The target is 6-carboxy-5,6,7,8-tetrahydropterin synthase from Planctomycetota.

Target sequence: MFTISVETHFQASHQLTLPDGSKEPVHNHDWVVTASLSSEKLNNMGVVMDFHTLKAMVDKTVAGFDNTALDNISYFQQNNPSAENVAKYIYDKLRNELHEGVKLRSIRVVEEPGCSAKFRE

Starting nanobody, numbered sequentially: EVQLVESGGGLVQPGGSLTLSCAASGFTFSNIYMAWYRQAPGKKRELVAGVFSDGSTYYMDSVKGRFTISRDNAKNSVYLQMNSLRAEDTAVYYCAAQDYSKSYRMYWGQGTLVTVSS

Here is the predicted structure of the unmutated complex.
């Protein structure tokens, strides 16, 4: 089993809604996203996928997040923009771009140094 | 059988332009990633630009702003418009495709030579 990973980042604010309906203060973060793919086999270049191709897929998925408020994105109007929900959103979008031969293993999102959430199935 | 056939290479002066074309056959194209790679003498084959099945594109920093990749799914073709060519762009250019629905195999064309020289 081979695993490859790429990392990207975006800057975005988020504001969580508390259980009583009130809102926490707006927080700005430099979010770090790590996407990990796994495969039993390598292609005829000896890789799972070209790293630049994988990074471009992840960059496309998160392009709408950069320099914005996550709360303005329709998904996050129905799902608090926690690191967990951000990881799940990215995972679900990327999964639809990949085929059975290359498995999306996980999406890890770092909200701030030392604070991360990971989604996998 | 999968086939990729490149054309459009040649000799061009620095600052000049060329258009490379690649005709692809033998694929189910709904899930195919298409790309251009290049190999300069004595160097490893490297990615230049790619295009996803939905038409979105990506570029290496060395060519960003000078090269444009495009895809015509109806003609099973991919193109590379190369502008503002430099001596360091001299290489054999290869069309590549990845069909993850069948295997991890990358498919390659025969290559087309681009020489940028005065």
């Amino acid at each position: 089993m081979f695993t490859i990973s790429v990392e990207t980042h975006f800057q975005a604010s988020h504001q969580l809604t508390l259980p009583d309906g009130s809102k926490e203060p707006v927080h700005n973060h430099d979010w770090v996203v790590t996407a990990s793919l796994s495969s039993e086999k390598l292609n005829n270049m000896g890789v799972v996928m070209d790293f630049h191709t994988l990074k471009a897929m992840v960059d496309k998925t998160v392009a709408g997040f950069d320099n914005t408020a996550l709360d303005n994105i329709s998904y996050f109007q129905q799902n608090n923009p926690s690191a967990e929900n951000v990881a799940k959103y990215i995972y679900d979008k990327l999964r639809n771009e990949l085929h059975e031969g290359v498995k999306l293993r996980s999406i890890r999102v770092v909200e701030e140094p030392g604070c991360s959430a990971k989604f996998r199935e | 059988e999968v086939q990729l056939v490149e054309s459009g290479g040649g000799l061009v002066q620095p600052g000049g332009s060329l258009t490379l074309s690649c005709a692809a056959s033998g694929f189910t194209f709904s899930n195919i990633y298409m790309a251009w790679y290049r190999q300069a003498p004595g160097k490893k084959r490297e990615l230049v630009a790619g295009v996803f099945s939905d038409g979105s594109t990506y570029y290496m920093d060395s060519v960003k702003g000078r090269f444009t990749i495009s895809r015509d799914n109806a003609k099973n073709s991919v193109y590379l418009q190369m502008n503002s060519l430099r001596a360091e762009d001299t290489a054999v250019y290869y069309c590549a495709a990845q069909d993850y629905s069948k295997s991890y195999r990358m498919y390659w064309g025969q290559g087309t030579l681009v020489t940028v020289s005065s």

Nothing here was measured: all structures and effects on binding are computed predictions.

Is it true that the binder swap M106W would leave binding unaffected?

Prediction: No, binding would drop sharply. In the parent, the best design so far, M106 in CDR3 rests against target N43 and M45, and its backbone hydrogen-bonds to target N44. The variant has no reliable pose, perhaps because tryptophan is too bulky for this loop.

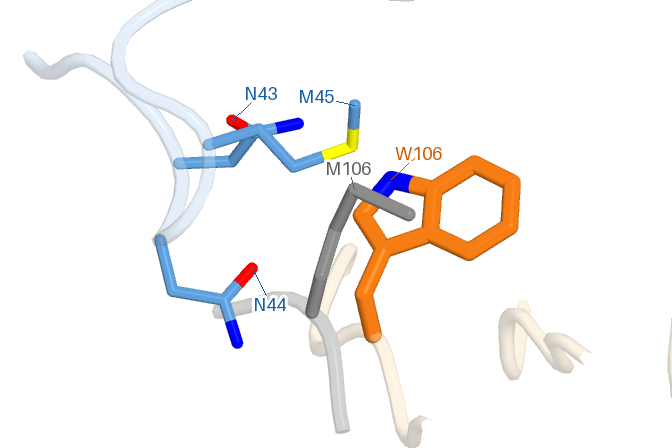
M106W beside target N43, N44 and M45, with the old side chain gray, the new one orange and target residues blue. Only one of the repeated predictions is pictured each time, with dashes for its possible hydrogen bonds; the description keeps to bonds found in a majority of the models.

Would Y58I make the binder better?

Prediction: Probably not; it looks unchanged, so the parent stays. This CDR2 position still meets target A56 but loses its packing and hydrogen bond with target T53, suggesting those contacts are dispensable.

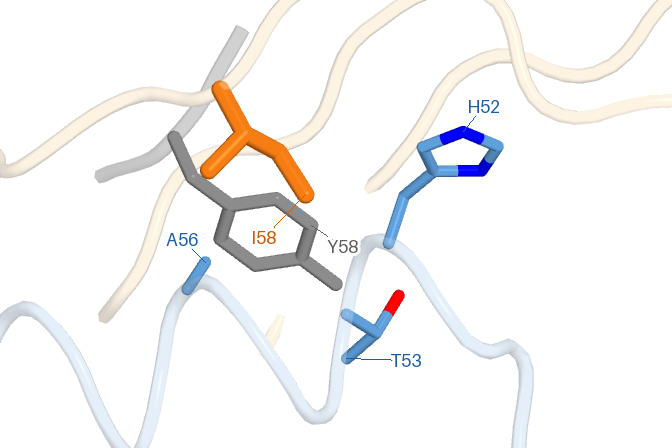
Y58I near target H52, T53 and A56.

Does the Y100W/Y104W design enhance binding?

Prediction: No, binding is essentially unaltered, and neither CDR3 swap is kept. W100 retains contact with target M49 and H99. W104 gives up hydrogen bonds to target S39 and G101 but adds packing against S39 and L42, which may compensate.

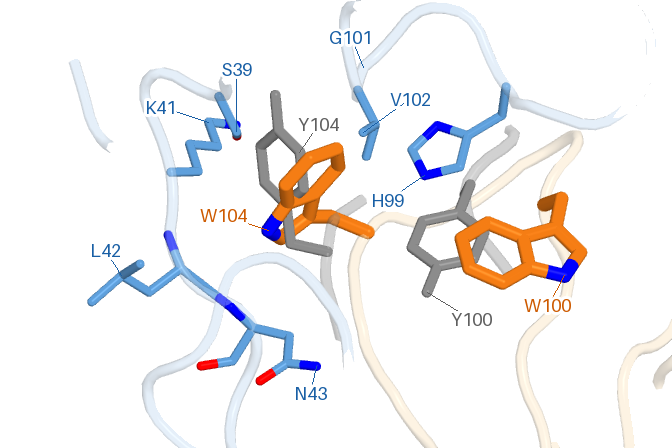
Y100W/Y104W with target S39, L42, H99 and G101.

Is N31H/Y100W bad news for binding?

Prediction: No, it is neutral news, and the parent stands. H31 in CDR1 lets go of target H99, while W100 trades that same residue for target T53 and M57. Gains and losses may cancel.

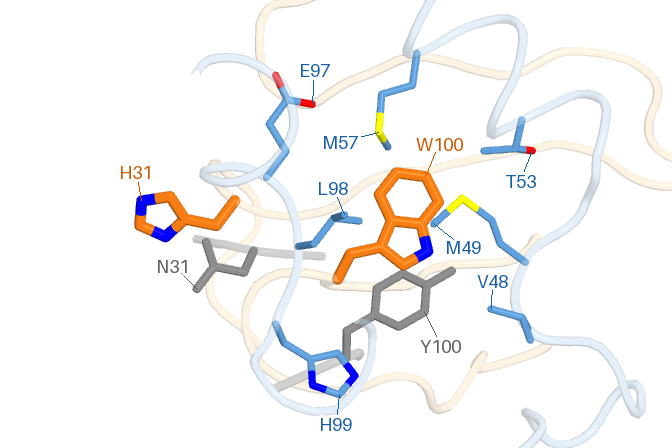
N31H/Y100W near target M49, T53, M57 and H99.

True or false: Y33F/S101G binds less tightly than the parent.

Prediction: False; it binds more tightly and becomes the parent. Y33 in CDR1 has no stable contact, whereas F33 settles against target T53 and A56, plausibly because this helix face suits a ring without a hydroxyl. Binder position 101 only grazes the target either way. The pose shifts, and binder Q98 gains packing with target M49 and a hydrogen bond to the target D50 backbone. This design alone cannot separate the two swaps.

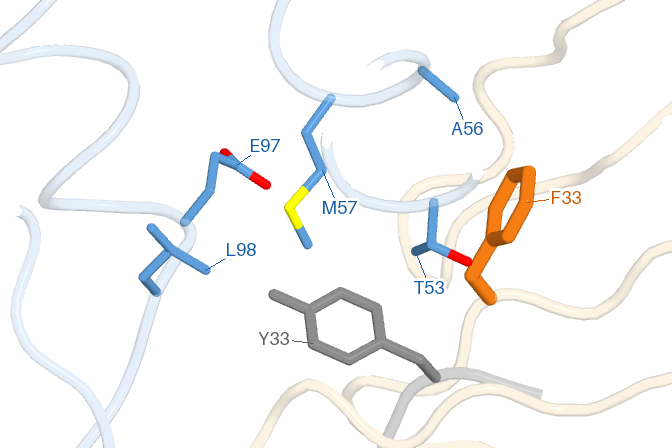
Y33F beside target T53, A56 and M57.

Is it true that Q98Y would leave binding unaffected?

Prediction: No, binding would fall steeply. Tyrosine preserves this CDR3 position's packing with target M49 and T53 but loses the hydrogen bond to the target D50 backbone. Glutamine's slim amide probably supplies a polar match that a ring cannot.

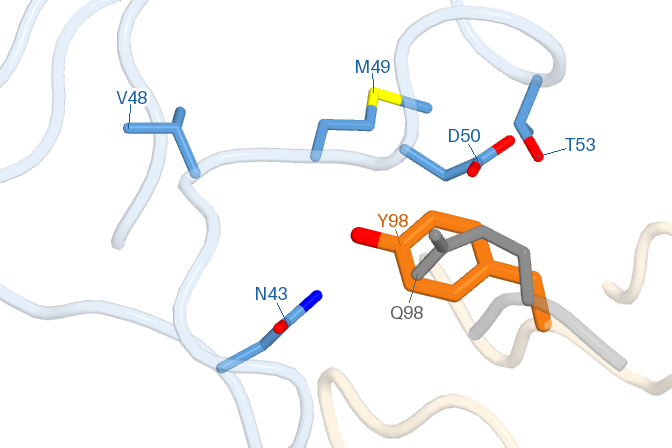
Q98Y with target M49, D50 and T53.

Would Q98F/Y100W make the binder better?

Prediction: Probably not; it looks far worse, and its placement is uncertain. The parent's Y100 lies against target M57, while its Q98 bonds to the target D50 backbone, as a phenylalanine side chain cannot. Since earlier designs tolerate Y100W, Q98F is the likelier cause, though it is not isolated.

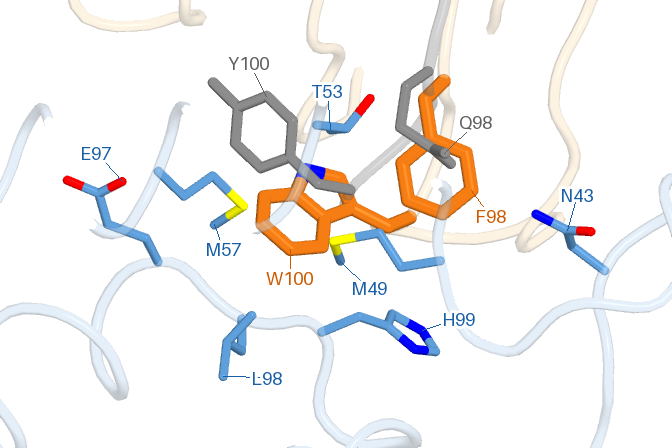
Q98F/Y100W near target M49, T53 and M57.

Does the S56E/S103I design enhance binding?

Prediction: No, it greatly reduces binding. S56 in CDR2 hydrogen-bonds to target K60, and S103 in CDR3 has no lasting contact. Glutamate might seem a natural partner for lysine, but no dependable pose emerges, and the contacts do not explain why.

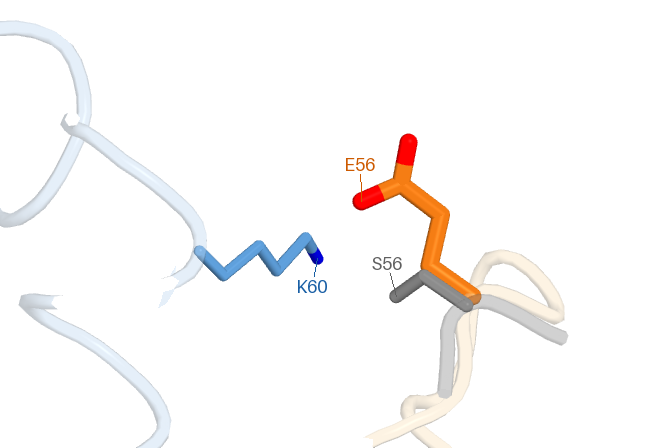
S56E beside target K60.

Is S56F/R105K bad news for binding?

Prediction: No, good news: binding rises, and both swaps are carried forward. F56 replaces serine's hydrogen bond with packing against target K60 and A63; lysine's long hydrocarbon stem may suit a nonpolar neighbor. In CDR3, K105 touches target N44 just as arginine does. Either swap could contribute.

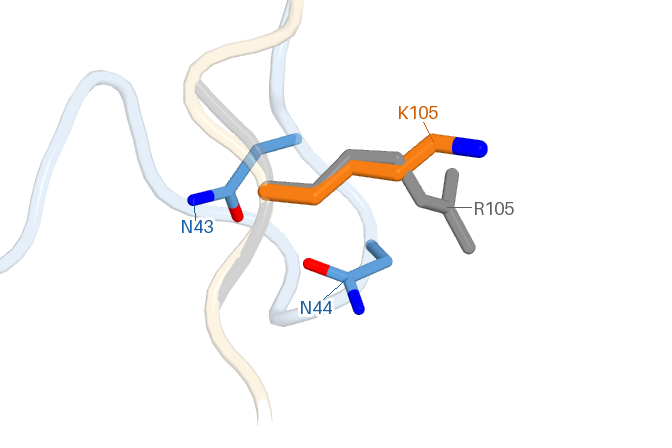
R105K beside target N43 and N44.

True or false: F56V binds less tightly than the parent.

Prediction: False; binding is roughly equal, and F56 stays. Valine no longer reaches target A63 but still leans on target K60, so a small hydrophobic side chain appears sufficient.

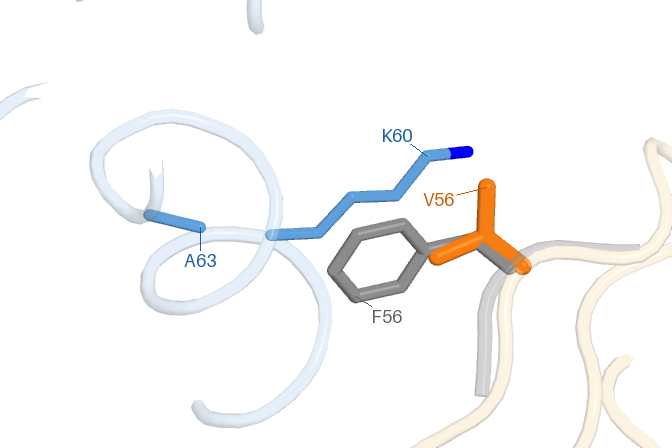
F56V with target K60 and A63.

Is it true that F33Y/Q98Y would leave binding unaffected?

Prediction: No, binding would drop heavily, with no trustworthy pose. The swaps alter the ring facing target T53 and A56 and remove the amide bonded to target D50. Q98Y is very damaging alone, so the share due to F33Y is unclear.

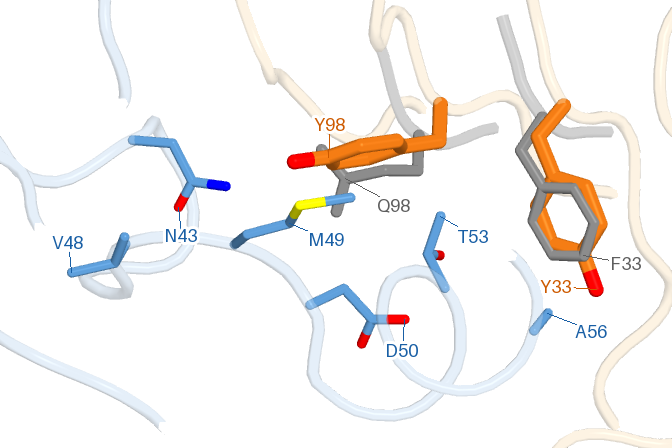
F33Y/Q98Y near target M49, D50, T53 and A56.

Would F52Y/Y58R make the binder better?

Prediction: Probably not; it looks much worse and cannot be placed with confidence. In the parent's CDR2, F52 nestles against target A56, M57 and K60, and Y58 against target A56 and D59. Burying a hydroxyl at 52 or losing the ring at 58 could be responsible.

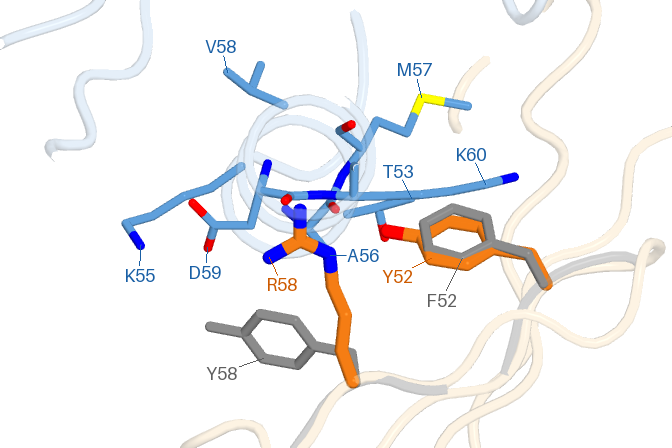
F52Y/Y58R laid onto the parent's pose, with target A56, M57, D59 and K60.

Does the F33Y/Q98I design enhance binding?

Prediction: No, it reduces binding. Both new residues touch target T53, but Y33 loses target A56, and I98 loses target M49 and the backbone hydrogen bond to D50. Either set of losses may matter.

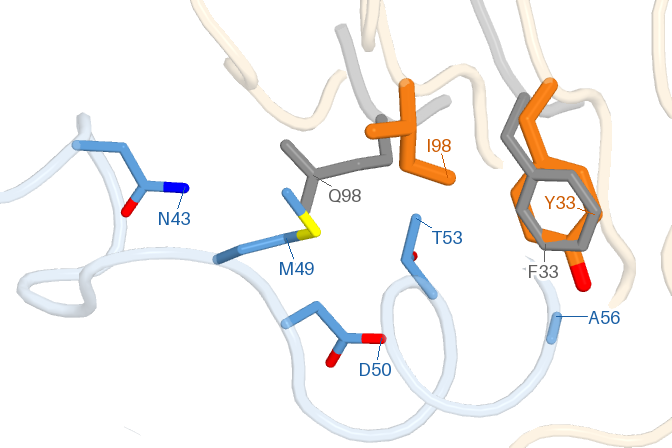
F33Y/Q98I with target M49, D50, T53 and A56.

Is Y58W bad news for binding?

Prediction: No, binding improves, and this design becomes the parent. Tryptophan keeps the packing against target A56 and D59 and adds a hydrogen bond to D59. Its indole offers both a broad face and an NH donor, which probably suits this partly acidic stretch of helix.

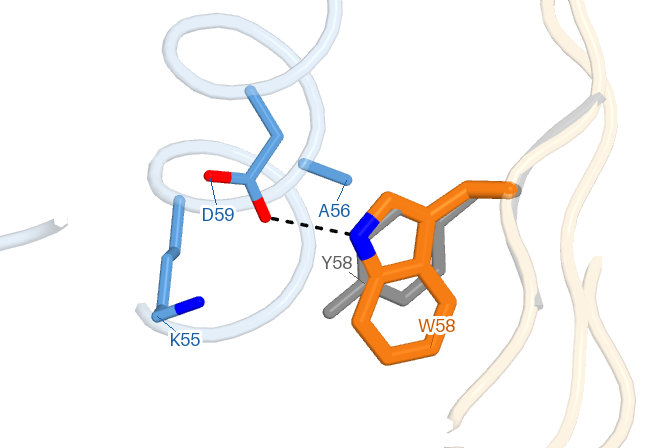
Y58W beside target K55, A56 and D59.

True or false: K102G binds less tightly than the parent.

Prediction: False; binding is about equal, and K102 remains. This CDR3 lysine forms a salt bridge with target E100, whereas glycine merely brushes target H99 and E100. The bridge may add little, as is common for charge pairs exposed to water.

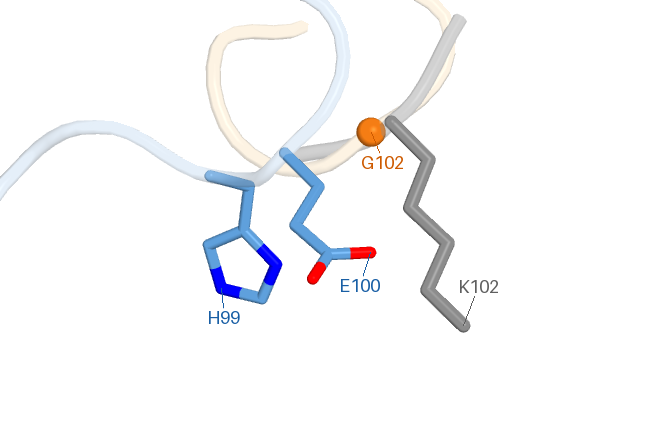
K102G near target H99 and E100.

Is it true that N31V/F52W would leave binding unaffected?

Prediction: No, binding would be far weaker, and no convincing pose is found. The parent's N31 touches target H99, and its F52 fits against target A56, M57 and K60. A larger ring may crowd that helix, although N31V could also contribute.

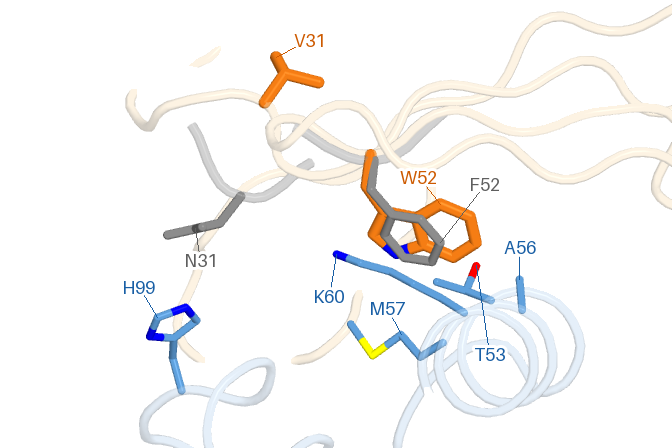
N31V/F52W laid onto the parent's pose, with target A56, M57, K60 and H99.

Would Y104K make the binder better?

Prediction: Probably not; it looks far worse, with no settled pose. Binder Y104 lies against target M49, G101 and V102 and hydrogen-bonds to the target H99 backbone. A flexible, charged lysine likely fills this largely nonpolar site poorly, whereas tryptophan is tolerated in an earlier pair.

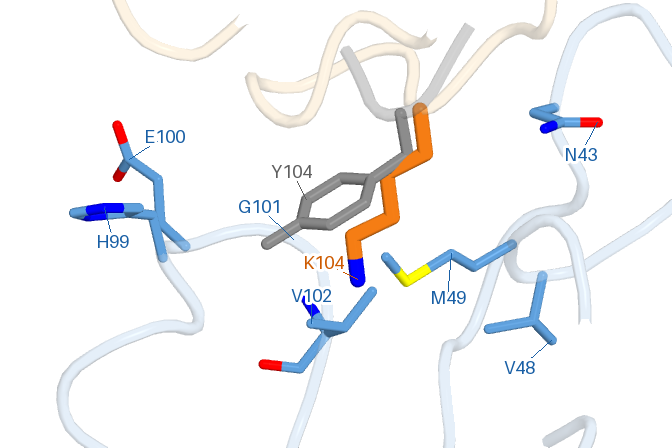
Y104K laid onto the parent's pose, with target M49, H99, G101 and V102.

Does the Y100L/G101S design enhance binding?

Prediction: No, binding is about the same, and the parent is retained. L100 keeps contact with target M57 and adds target M49, while position 101 still only skims the target. Restoring serine without evident cost suggests that Y33F drives the earlier Y33F/S101G gain, though Y100L could mask a loss.

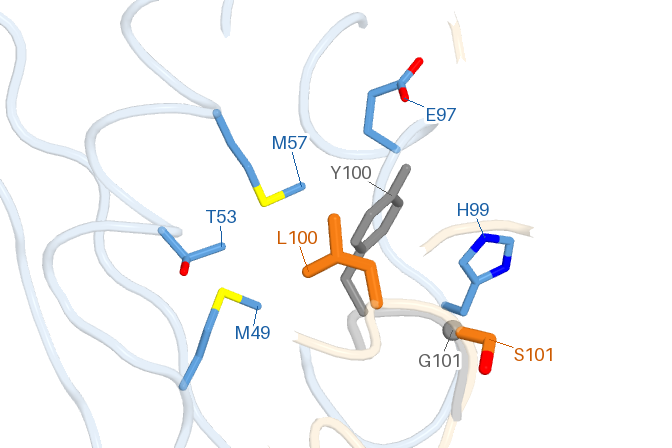
Y100L/G101S near target M49, M57 and H99.

The best design overall is Y33F/S56F/Y58W/S101G/R105K. It has a confidently modelled interface and is predicted to bind far better than the start.

Final sequence: EVQLVESGGGLVQPGGSLTLSCAASGFTFSNIFMAWYRQAPGKKRELVAGVFSDGFTWYMDSVKGRFTISRDNAKNSVYLQMNSLRAEDTAVYYCAAQDYGKSYKMYWGQGTLVTVSS

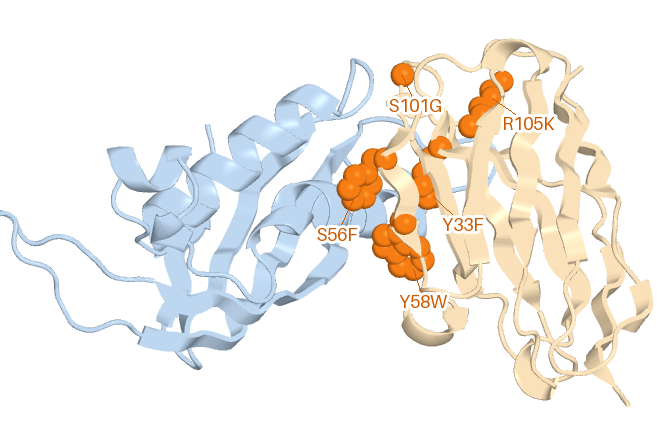
The final complex, with the target pale blue, the binder pale orange and side chains that differ from the start as orange spheres.

The predictions favor a binder that covers the target helix from T53 to A63 with hydrophobic side chains: phenylalanine at binder positions 33 and 52, phenylalanine or valine at 56, and tryptophan at 58, which also bonds to target D59. Against the target's loops, they favor binder Q98 for its hydrogen bond to the target D50 backbone, an aromatic ring at 104, and methionine over tryptophan at 106. Binder position 100 accepts several large hydrophobic residues, and the salt bridge from 102 appears optional.

Swaps predicted to weaken binding on their own are Q98Y, Y104K and M106W. The disfavored pairs, where blame is less certain, are S56E/S103I and all those that replace Q98 or enlarge F52.